Design review: nanobody variants against an Actinomycetes helix-turn-helix transcriptional regulator

The target was a helix-turn-helix transcriptional regulator from Actinomycetes: MTTDTTRRPATGADPEQACPIAGVVDLVFSRWTTPILWALHEFGRQRFVELERRLTSISPKVLTQRLRQLERDGLVRRTYYPEVPPRVEYEISDLGRSLAPLFAALADWSAANLPQVEQARQDYDAR

The starting nanobody, numbered sequentially along its chain, was: ELQLVESGGGLVQAGGSLTVSCAASGDVKGIWQMGWSRQAPGKERELVAEIQLFGETFYADTVKGRFTISRDNAKNTLYLQMNSLKPEDTAMYYCAAFRVEPTSFSLHWGQGTQVTVSG

Predicted starting complex, target first:
């Protein structure tokens, strides 16, 4: 579980109200979100085993959990074919594709500003 | 066009150290995360280490404590410091970058640099 609306009571109010975009932030910064979206964007509809092969360092348990979360959030579509054995395929949704500009903007901000962030950290740590 | 060029590979004795580098050039915008993978003859490629946009790092269990990934953002260069090298670390080491543009997600690879650990 990479997202936890718990919290800890930081401000005394309902933490969901205190940070209404917390779920999206957790998803954007999840280690596997970008690699999964890349695989589905690049190769189209994929079965679980095909994704597992493309994402070689992810365990099946973690991949299952992340795909369910992405499906729940509407970023990935899961299609079930009632065959014997059943066939399940995944693909990136239009909503999932719409995250690309957000990721690109964060990458651009990071490239422009990380040296200043690193300097501020050094100054703080030297106190 | 994003280009990734690795360097610094070579022959080293077991127990020794080596640093490999990956210079990113051309269109370097949109890089979300970078990492190192390796492939030994007859084996599948495996992730060795990666560094996320804001600096969080991840390592394969087989290299934790011995390898350190780092990035120089001013030079657009990724490093892998490898200490306490073992013959099992012998492989072609590839630099990779996930790049995100407003309409696409892409993965880019370098050509690789050979690391050979003898002894």
């Amino acid at each position: 579980m990479t997202t936890d609306t718990t919290r800890r009571p930081a401000t005394g109010a309902d933490p969901e109200q205190a940070c209404p975009i917390a779920g999206v932030v957790d998803l954007v910064f999840s280690r596997w979100t970008t690699p999964i979206l890349w695989a589905l964007h690049e190769f189209g509809r994929q079965r679980f085993v095909e994704l597992e092969r493309r994402l070689t360092s992810i365990s099946p348990k973690v991949l299952t959990q992340r795909l369910r979360q992405l499906e729940r959030d509407g970023l990935v579509r899961r299609t079930y074919y009632p065959e014997v054995p059943p066939r399940v395929e995944y693909e990136i949704s239009d909503l999932g594709r719409s995250l690309a500009p957000l990721f690109a903007a964060l990458a651009d901000w990071s490239a422009a500003n990380l040296p200043q962030v690193e300097q501020a950290r050094q100054d703080y740590d030297a106190r | 066009e994003l280009q990734l060029v690795e360097s610094g590979g070579g022959l080293v004795q077991a127990g020794g150290s080596l640093t490999v580098s990956c210079a990113a050039s051309g269109d370097v915008k949109g890089i979300w995360q970078m990492g190192w993978s390796r492939q030994a003859p007859g084996k599948e490629r495996e992730l060795v280490a990666e560094i996320q946009l804001f600096g969080e790092t991840f390592y394969a269990d087989t290299v934790k404590g011995r390898f350190t990934i780092s990035r120089d953002n001013a030079k657009n260069t990724l490093y892998l410091q490898m200490n306490s090298l073992k013959p099992e670390d012998t492989a072609m080491y590839y630099c990779a970058a996930f790049r995100v543009e407003p309409t696409s997600f892409s993965l880019h690879w370098g050509q690789g640099t050979q690391v050979t650990v003898s002894g």

All structures came from modelling, and their effects on binding were computed rather than measured.

The first round tested P102V in the binder's CDR3, and predicted binding went down. Proline and valine both rested against target P101, so the contacts did not explain the loss. Proline's restricted backbone may have helped hold the loop in shape. The starting design remained the parent sequence.

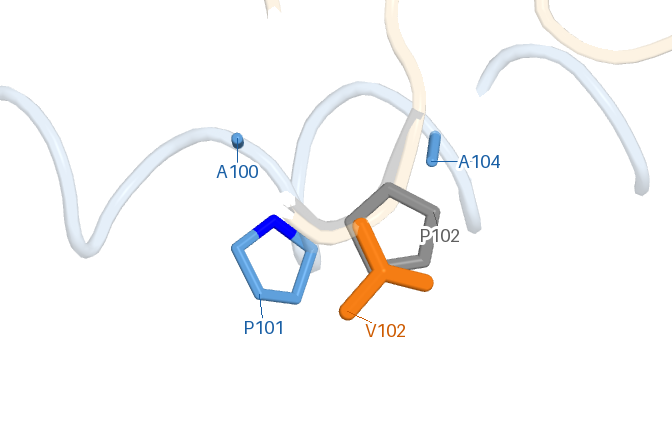
P102V beside target A100, P101 and A104, with the old side chain in gray, the new one in orange and target residues in blue. Throughout, dashed lines are the polar contacts of just the one model drawn; the text goes by what most predictions agree on, which may be fewer bonds.

According to the prediction, F98Y in CDR3 made the binder better at holding the target. Tyrosine lay against target P35 and W38, just as phenylalanine had. No new contact accounted for the gain, although the hydroxyl may have suited a partly exposed site while the ring preserved the packing. F98Y entered the parent sequence.

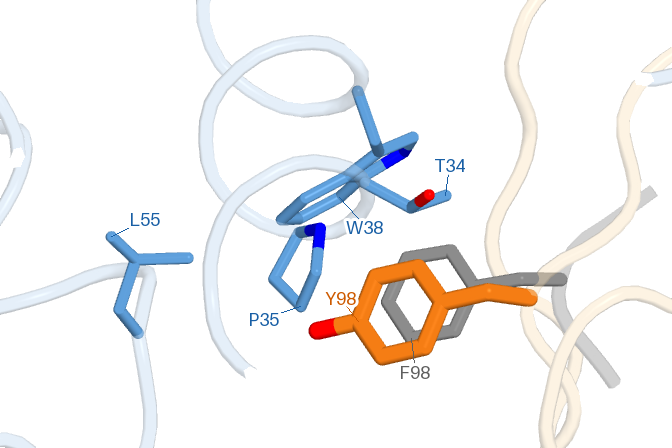
F98Y with target T34, P35, W38 and L55.

The computed effect of Q52V in CDR2, judged against the parent sequence, was about neutral. Glutamine had only grazed target R31, and valine found no lasting partner. Binder P102 also lost contact with target A104. Neither interaction appeared to contribute much, and Q52 was kept.

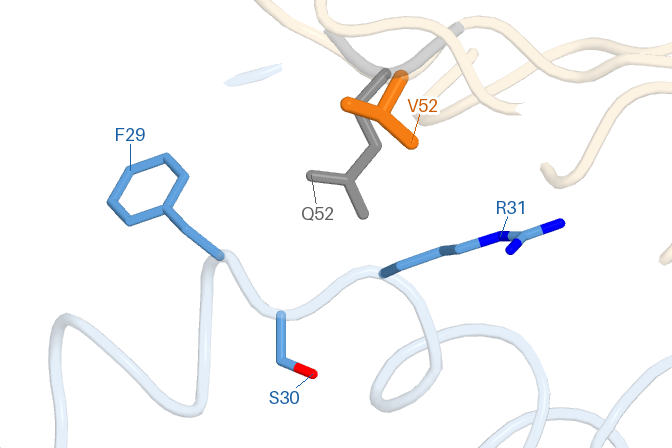
Q52V near target F29, S30 and R31.

The next round placed E101T in CDR3; predicted affinity increased relative to the parent sequence. Glutamate had brushed target A100 and A104, and threonine was similarly peripheral, adding only a faint touch on target P101. Such light contacts did not explain the gain, but removing a negative charge near the helix carrying target D108 may have helped. E101T was carried forward.

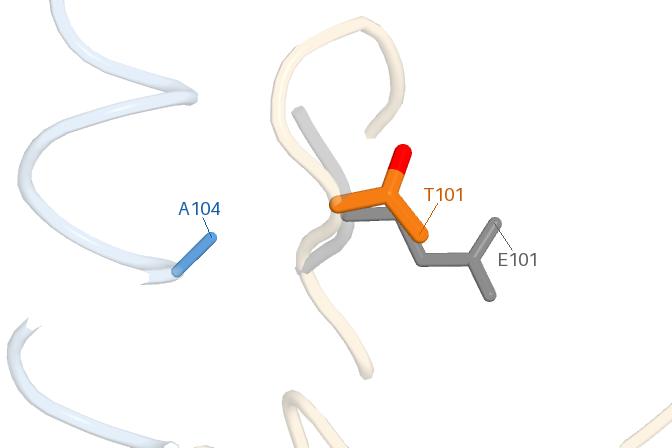
E101T beside target A104.

Bearing the F58Y substitution in CDR2, the binder was expected to bind with essentially unchanged strength. Either ring leaned on target R31, as aromatic faces often do with arginine, and the added hydroxyl gained no target partner. The parent sequence retained F58.

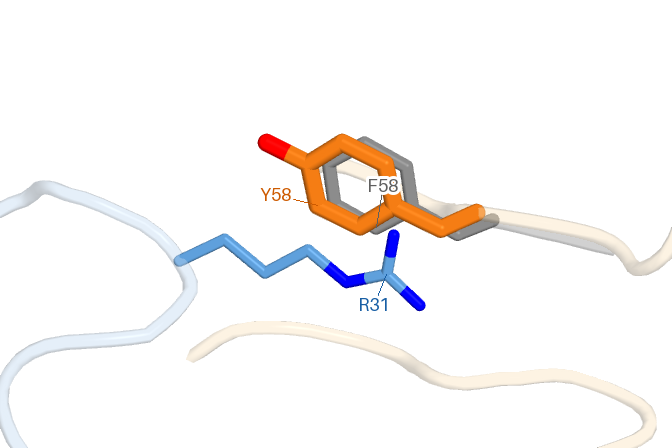
F58Y next to target R31.

With G30S in CDR1, modelled binding stayed about level. Serine preserved glycine's backbone hydrogen bond to target D108 and added a side-chain bond to that residue. Binder W32 also reached target F29, and binder Y98 reached target T34. The cost of shedding water or giving up glycine's backbone freedom may have offset these additions. G30 stayed.

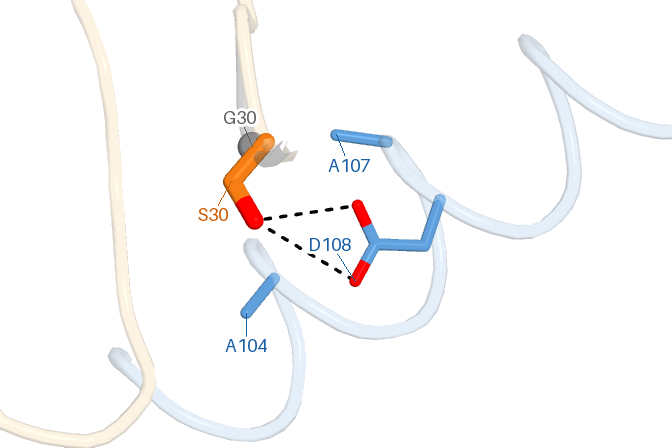
G30S with target A104, A107 and D108.

The prediction for F105E in CDR3 was a binder far worse at holding the target. Phenylalanine had occupied a largely hydrophobic pocket formed by target L37, W38, H41, A100 and F103. The glutamate variant could not be placed reliably on the target, plausibly because it offered a charge where the pocket favored a nonpolar ring. The substitution was dropped.

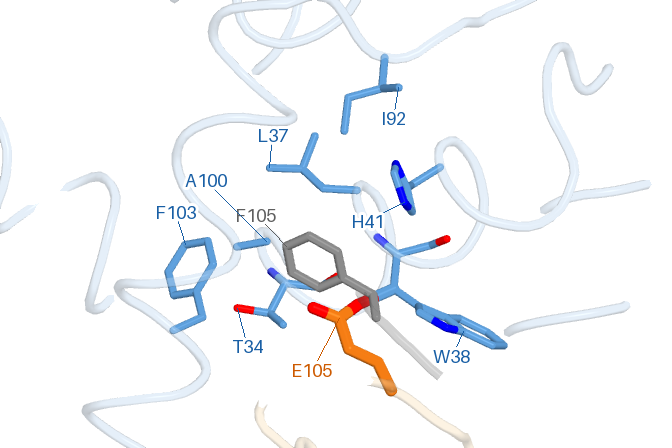
F105E among target L37, W38, H41, A100 and F103.

Judged against the parent sequence, F54W in CDR2 had a roughly neutral effect on predicted binding. Tryptophan stayed against target F29 but gave up phenylalanine's contact with target L114. Nearby, binder W32 gained target A107 while binder L53 lost target L106. The larger ring seemed merely to redistribute the packing, and F54 was retained.

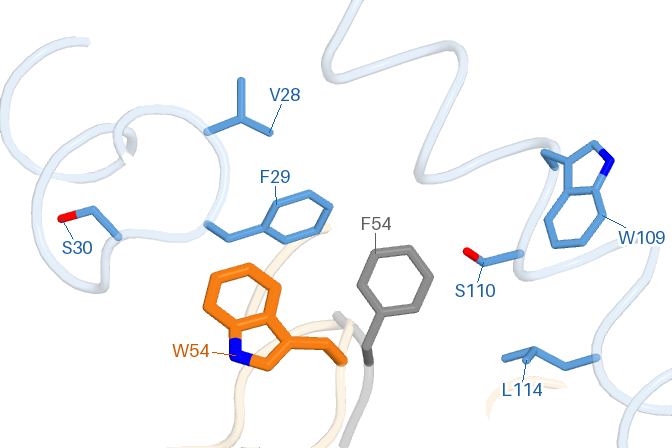
F54W near target F29, W109, S110 and L114.

The following variant carried L53V in CDR2; computed affinity rose above that of the parent sequence. Leucine had touched target L106, A107 and S110. Valine kept the A107 contact and formed a backbone hydrogen bond to S110. Binder W32 gained target F29 and A107, and binder F54 gained target W109. The shorter side chain probably let the surrounding loops settle more closely against the target. L53V joined the parent sequence.

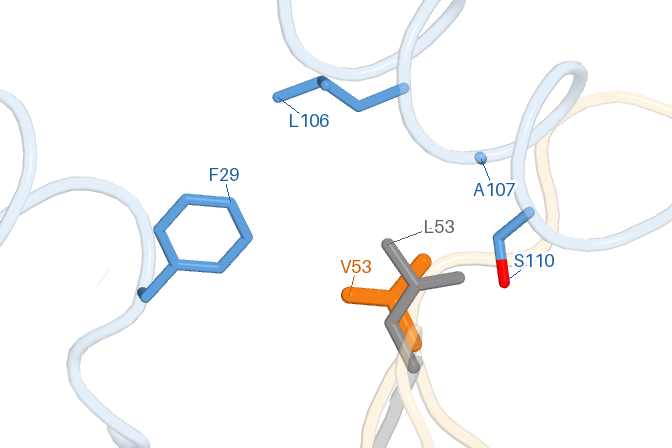
L53V with target F29, L106, A107 and S110.

Carrying Y98T in CDR3, the binder was predicted to bind less strongly. Threonine kept target P35 and hydrogen-bonded to target T34, but no longer reached target W38. Binder K29 and G30 lost their hold on target D108, and binder W32 lost its hydrogen bond to T34. New contacts from binder Q33, R45 and Q52 did not compensate, suggesting that the ring had helped seat the whole interface. Y98 stayed.

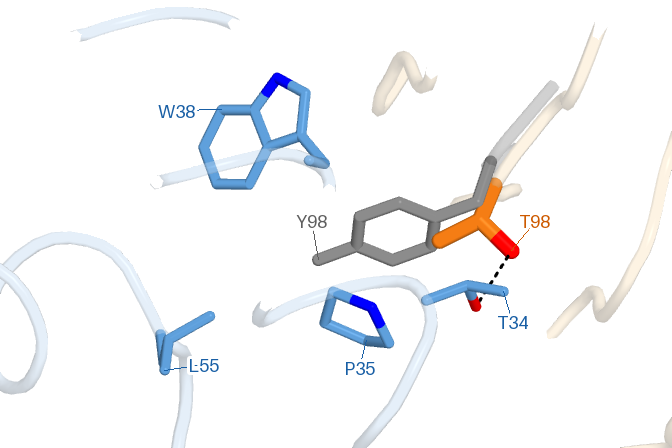
Y98T beside target T34, P35, W38 and L55.

With Q33D in CDR1, predicted binding fell. Glutamine had rested on target P35, whereas aspartate only skimmed target R31 and formed no salt bridge with it. Among other shifts, binder W32 lost target F29 and binder K29 gained a salt bridge to target D108. The shorter, charged side chain apparently sacrificed useful packing without finding a firm partner, and it was not kept.

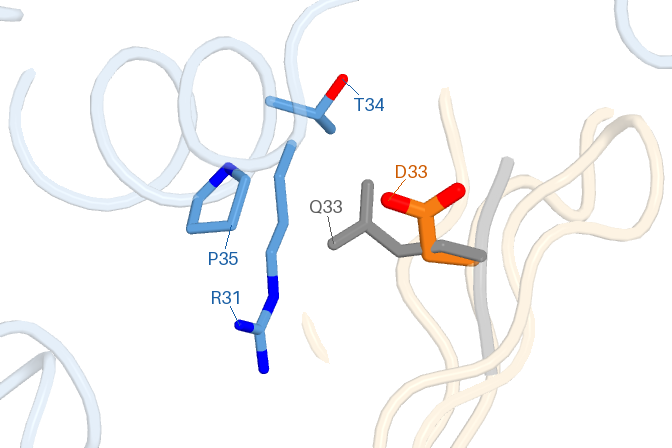
Q33D near target R31, T34 and P35.

According to the model, F58W in CDR2 left the binder about as good at holding the target. Tryptophan lay against target R31 as phenylalanine had, while binder Q33 gained a hydrogen bond to the R31 backbone and binder F54 reached target L106. Together with F58Y, this suggested that the site accepted aromatic rings of different sizes. F58 remained.

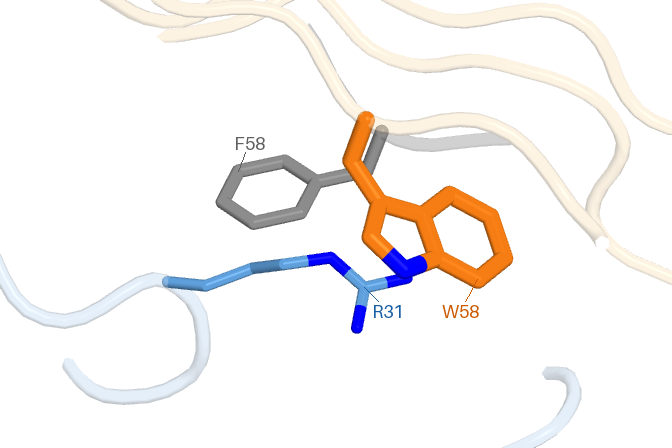
F58W alongside target R31.

The effect of V100D in CDR3 on predicted binding was a large reduction. Valine had sat against target A100 and F103, and aspartate kept only F103. Added contacts from binder Y98 to target T34 and from binder F105 to target I92 did not rescue it. Pressing a carboxylate against this nonpolar patch was the likely cost, and V100 was retained.

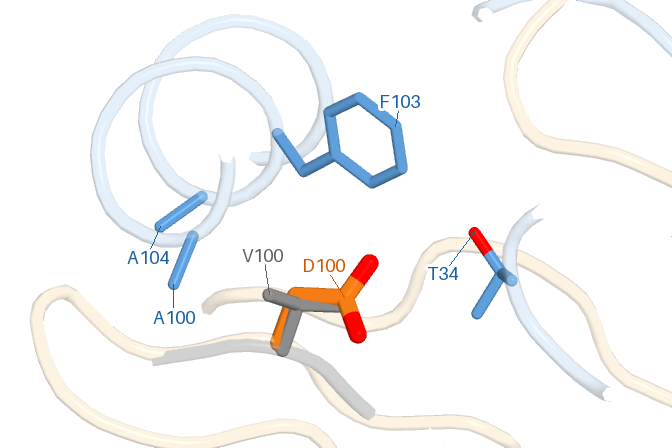
V100D with target T34, A100, F103 and A104.

Another round put F105L in CDR3; modelled affinity decreased relative to the parent sequence. Leucine held target L37 and W38 and picked up T34, but lost H41, A100 and F103. Binder S104 also came away from target H41. The loss was milder than with glutamate, consistent with a hydrophobic side chain that filled only part of the pocket. F105 stayed.

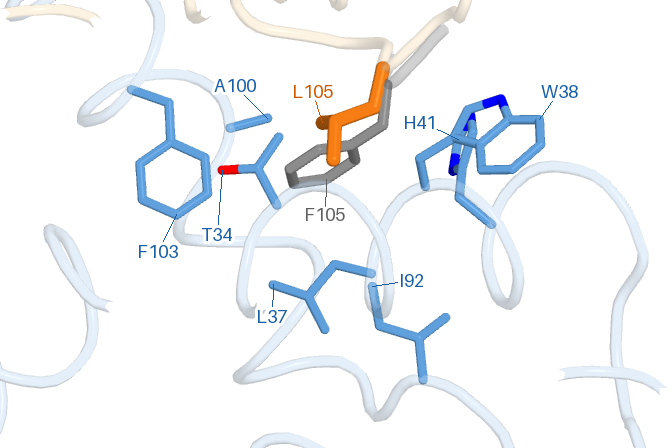
F105L among target T34, L37, W38, H41, A100 and F103.

Bearing Y98H in CDR3, the binder was predicted to bind about as strongly as the parent sequence. Histidine preserved the contacts with target P35 and W38, and binder F54 gained target L106. Since phenylalanine and threonine had both fared worse than tyrosine, a flat ring with some polarity seemed to suit this position. Y98 was kept.

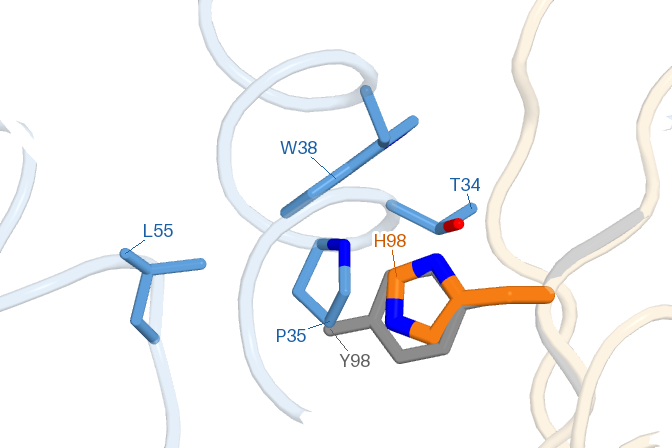
Y98H near target T34, P35, W38 and L55.

With I31Q in CDR1, predicted binding dropped sharply. Isoleucine had made only glancing contact with target A107, yet the glutamine variant had no dependable modelled placement. Direct contacts could not explain so large a loss. Isoleucine may instead have supported the shape of CDR1 through hydrophobic packing within the binder. The substitution was discarded.

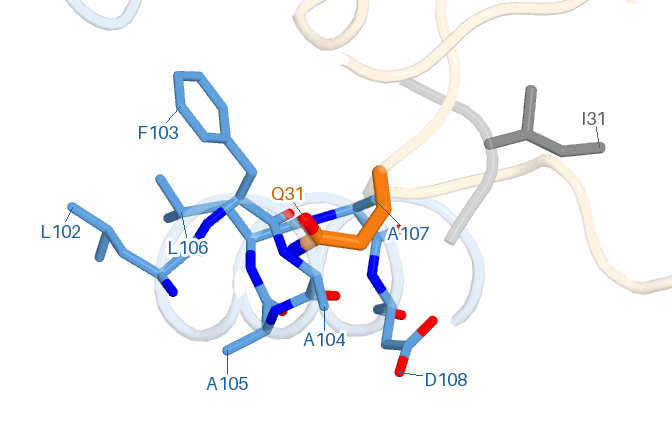
I31Q laid onto the parent sequence's pose, beside target residues L102 through D108.

By the prediction, W32M in CDR1 made the binder neither clearly better nor worse at holding the target. Tryptophan had spanned target V28, F29, T34, F103, L106 and A107, with a hydrogen bond to T34. Methionine kept only the packing against T34, F103 and A107. Binder V53 and F54 gained target L106, and binder Y98 gained T34, so neighbors may have made up the difference. W32 remained.

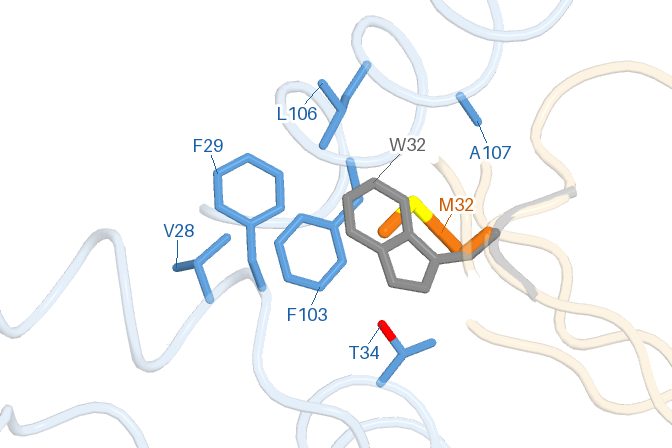
W32M among target V28, F29, T34, F103, L106 and A107.

The computed effect of E50R in CDR2 was a steep reduction in binding relative to the parent sequence. Glutamate had formed a salt bridge with target R31. Arginine still touched R31 and hydrogen-bonded to its backbone, but bringing like charges together probably outweighed that. Binder K29, W32 and Q33 also lost target D108, A107 and P35, respectively. E50 was retained.

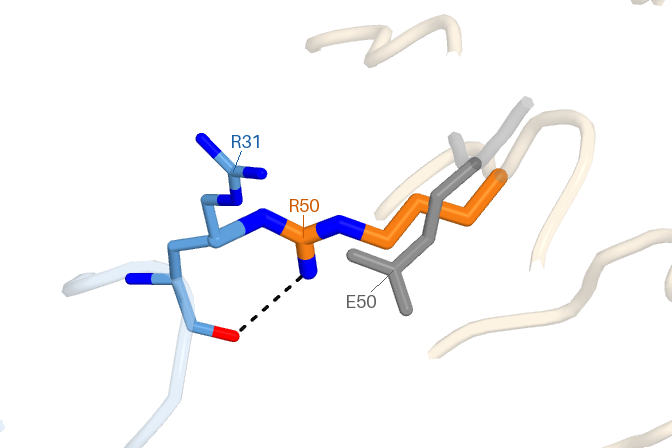
E50R beside target R31.

The best design overall combined L53V, F98Y and E101T, and was predicted to bind far better than the start, with a confidently modelled interface. Its sequence was: ELQLVESGGGLVQAGGSLTVSCAASGDVKGIWQMGWSRQAPGKERELVAEIQVFGETFYADTVKGRFTISRDNAKNTLYLQMNSLKPEDTAMYYCAAYRVTPTSFSLHWGQGTQVTVSG

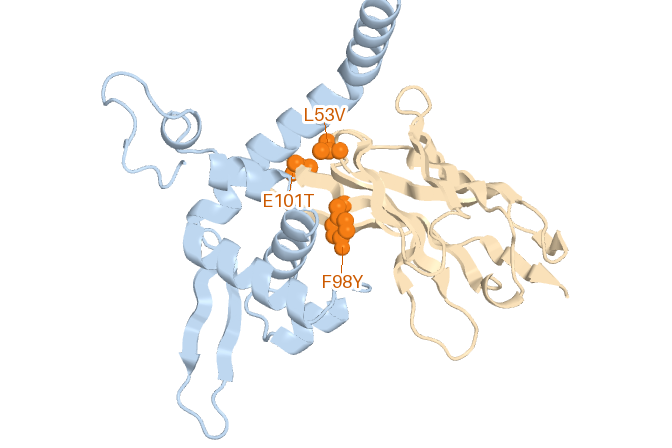
The whole final complex, with the target in pale blue, the binder in pale orange and the side chains of binder V53, Y98 and T101 as orange spheres.

The predictions favored hydrophobic coverage of the target's helices, with an acidic partner for target R31. In CDR3, that meant a large nonpolar ring at binder position 105 against target L37, W38, H41, A100 and F103, and a nonpolar side chain at position 100. Binder position 98 did best with tyrosine or histidine against target P35 and W38. In CDR2, glutamate at position 50 supplied the salt bridge to R31, and compact valine suited position 53 beside target A107 and S110. Binder I31, Q33, T101 and P102 were each preferred to the one alternative compared, despite modest contacts.

There was more latitude at binder position 32, which accepted methionine, at 54 and 58, which accepted other aromatics, and at 30 and 52. Extra hydrogen bonds alone did not reliably improve predicted binding. The predictions argued most strongly against negative charge at binder positions 100 and 105, positive charge at 50 and a polar replacement for I31, and less severely against losing the ring at 98 or 105, aspartate at 33 and valine at 102.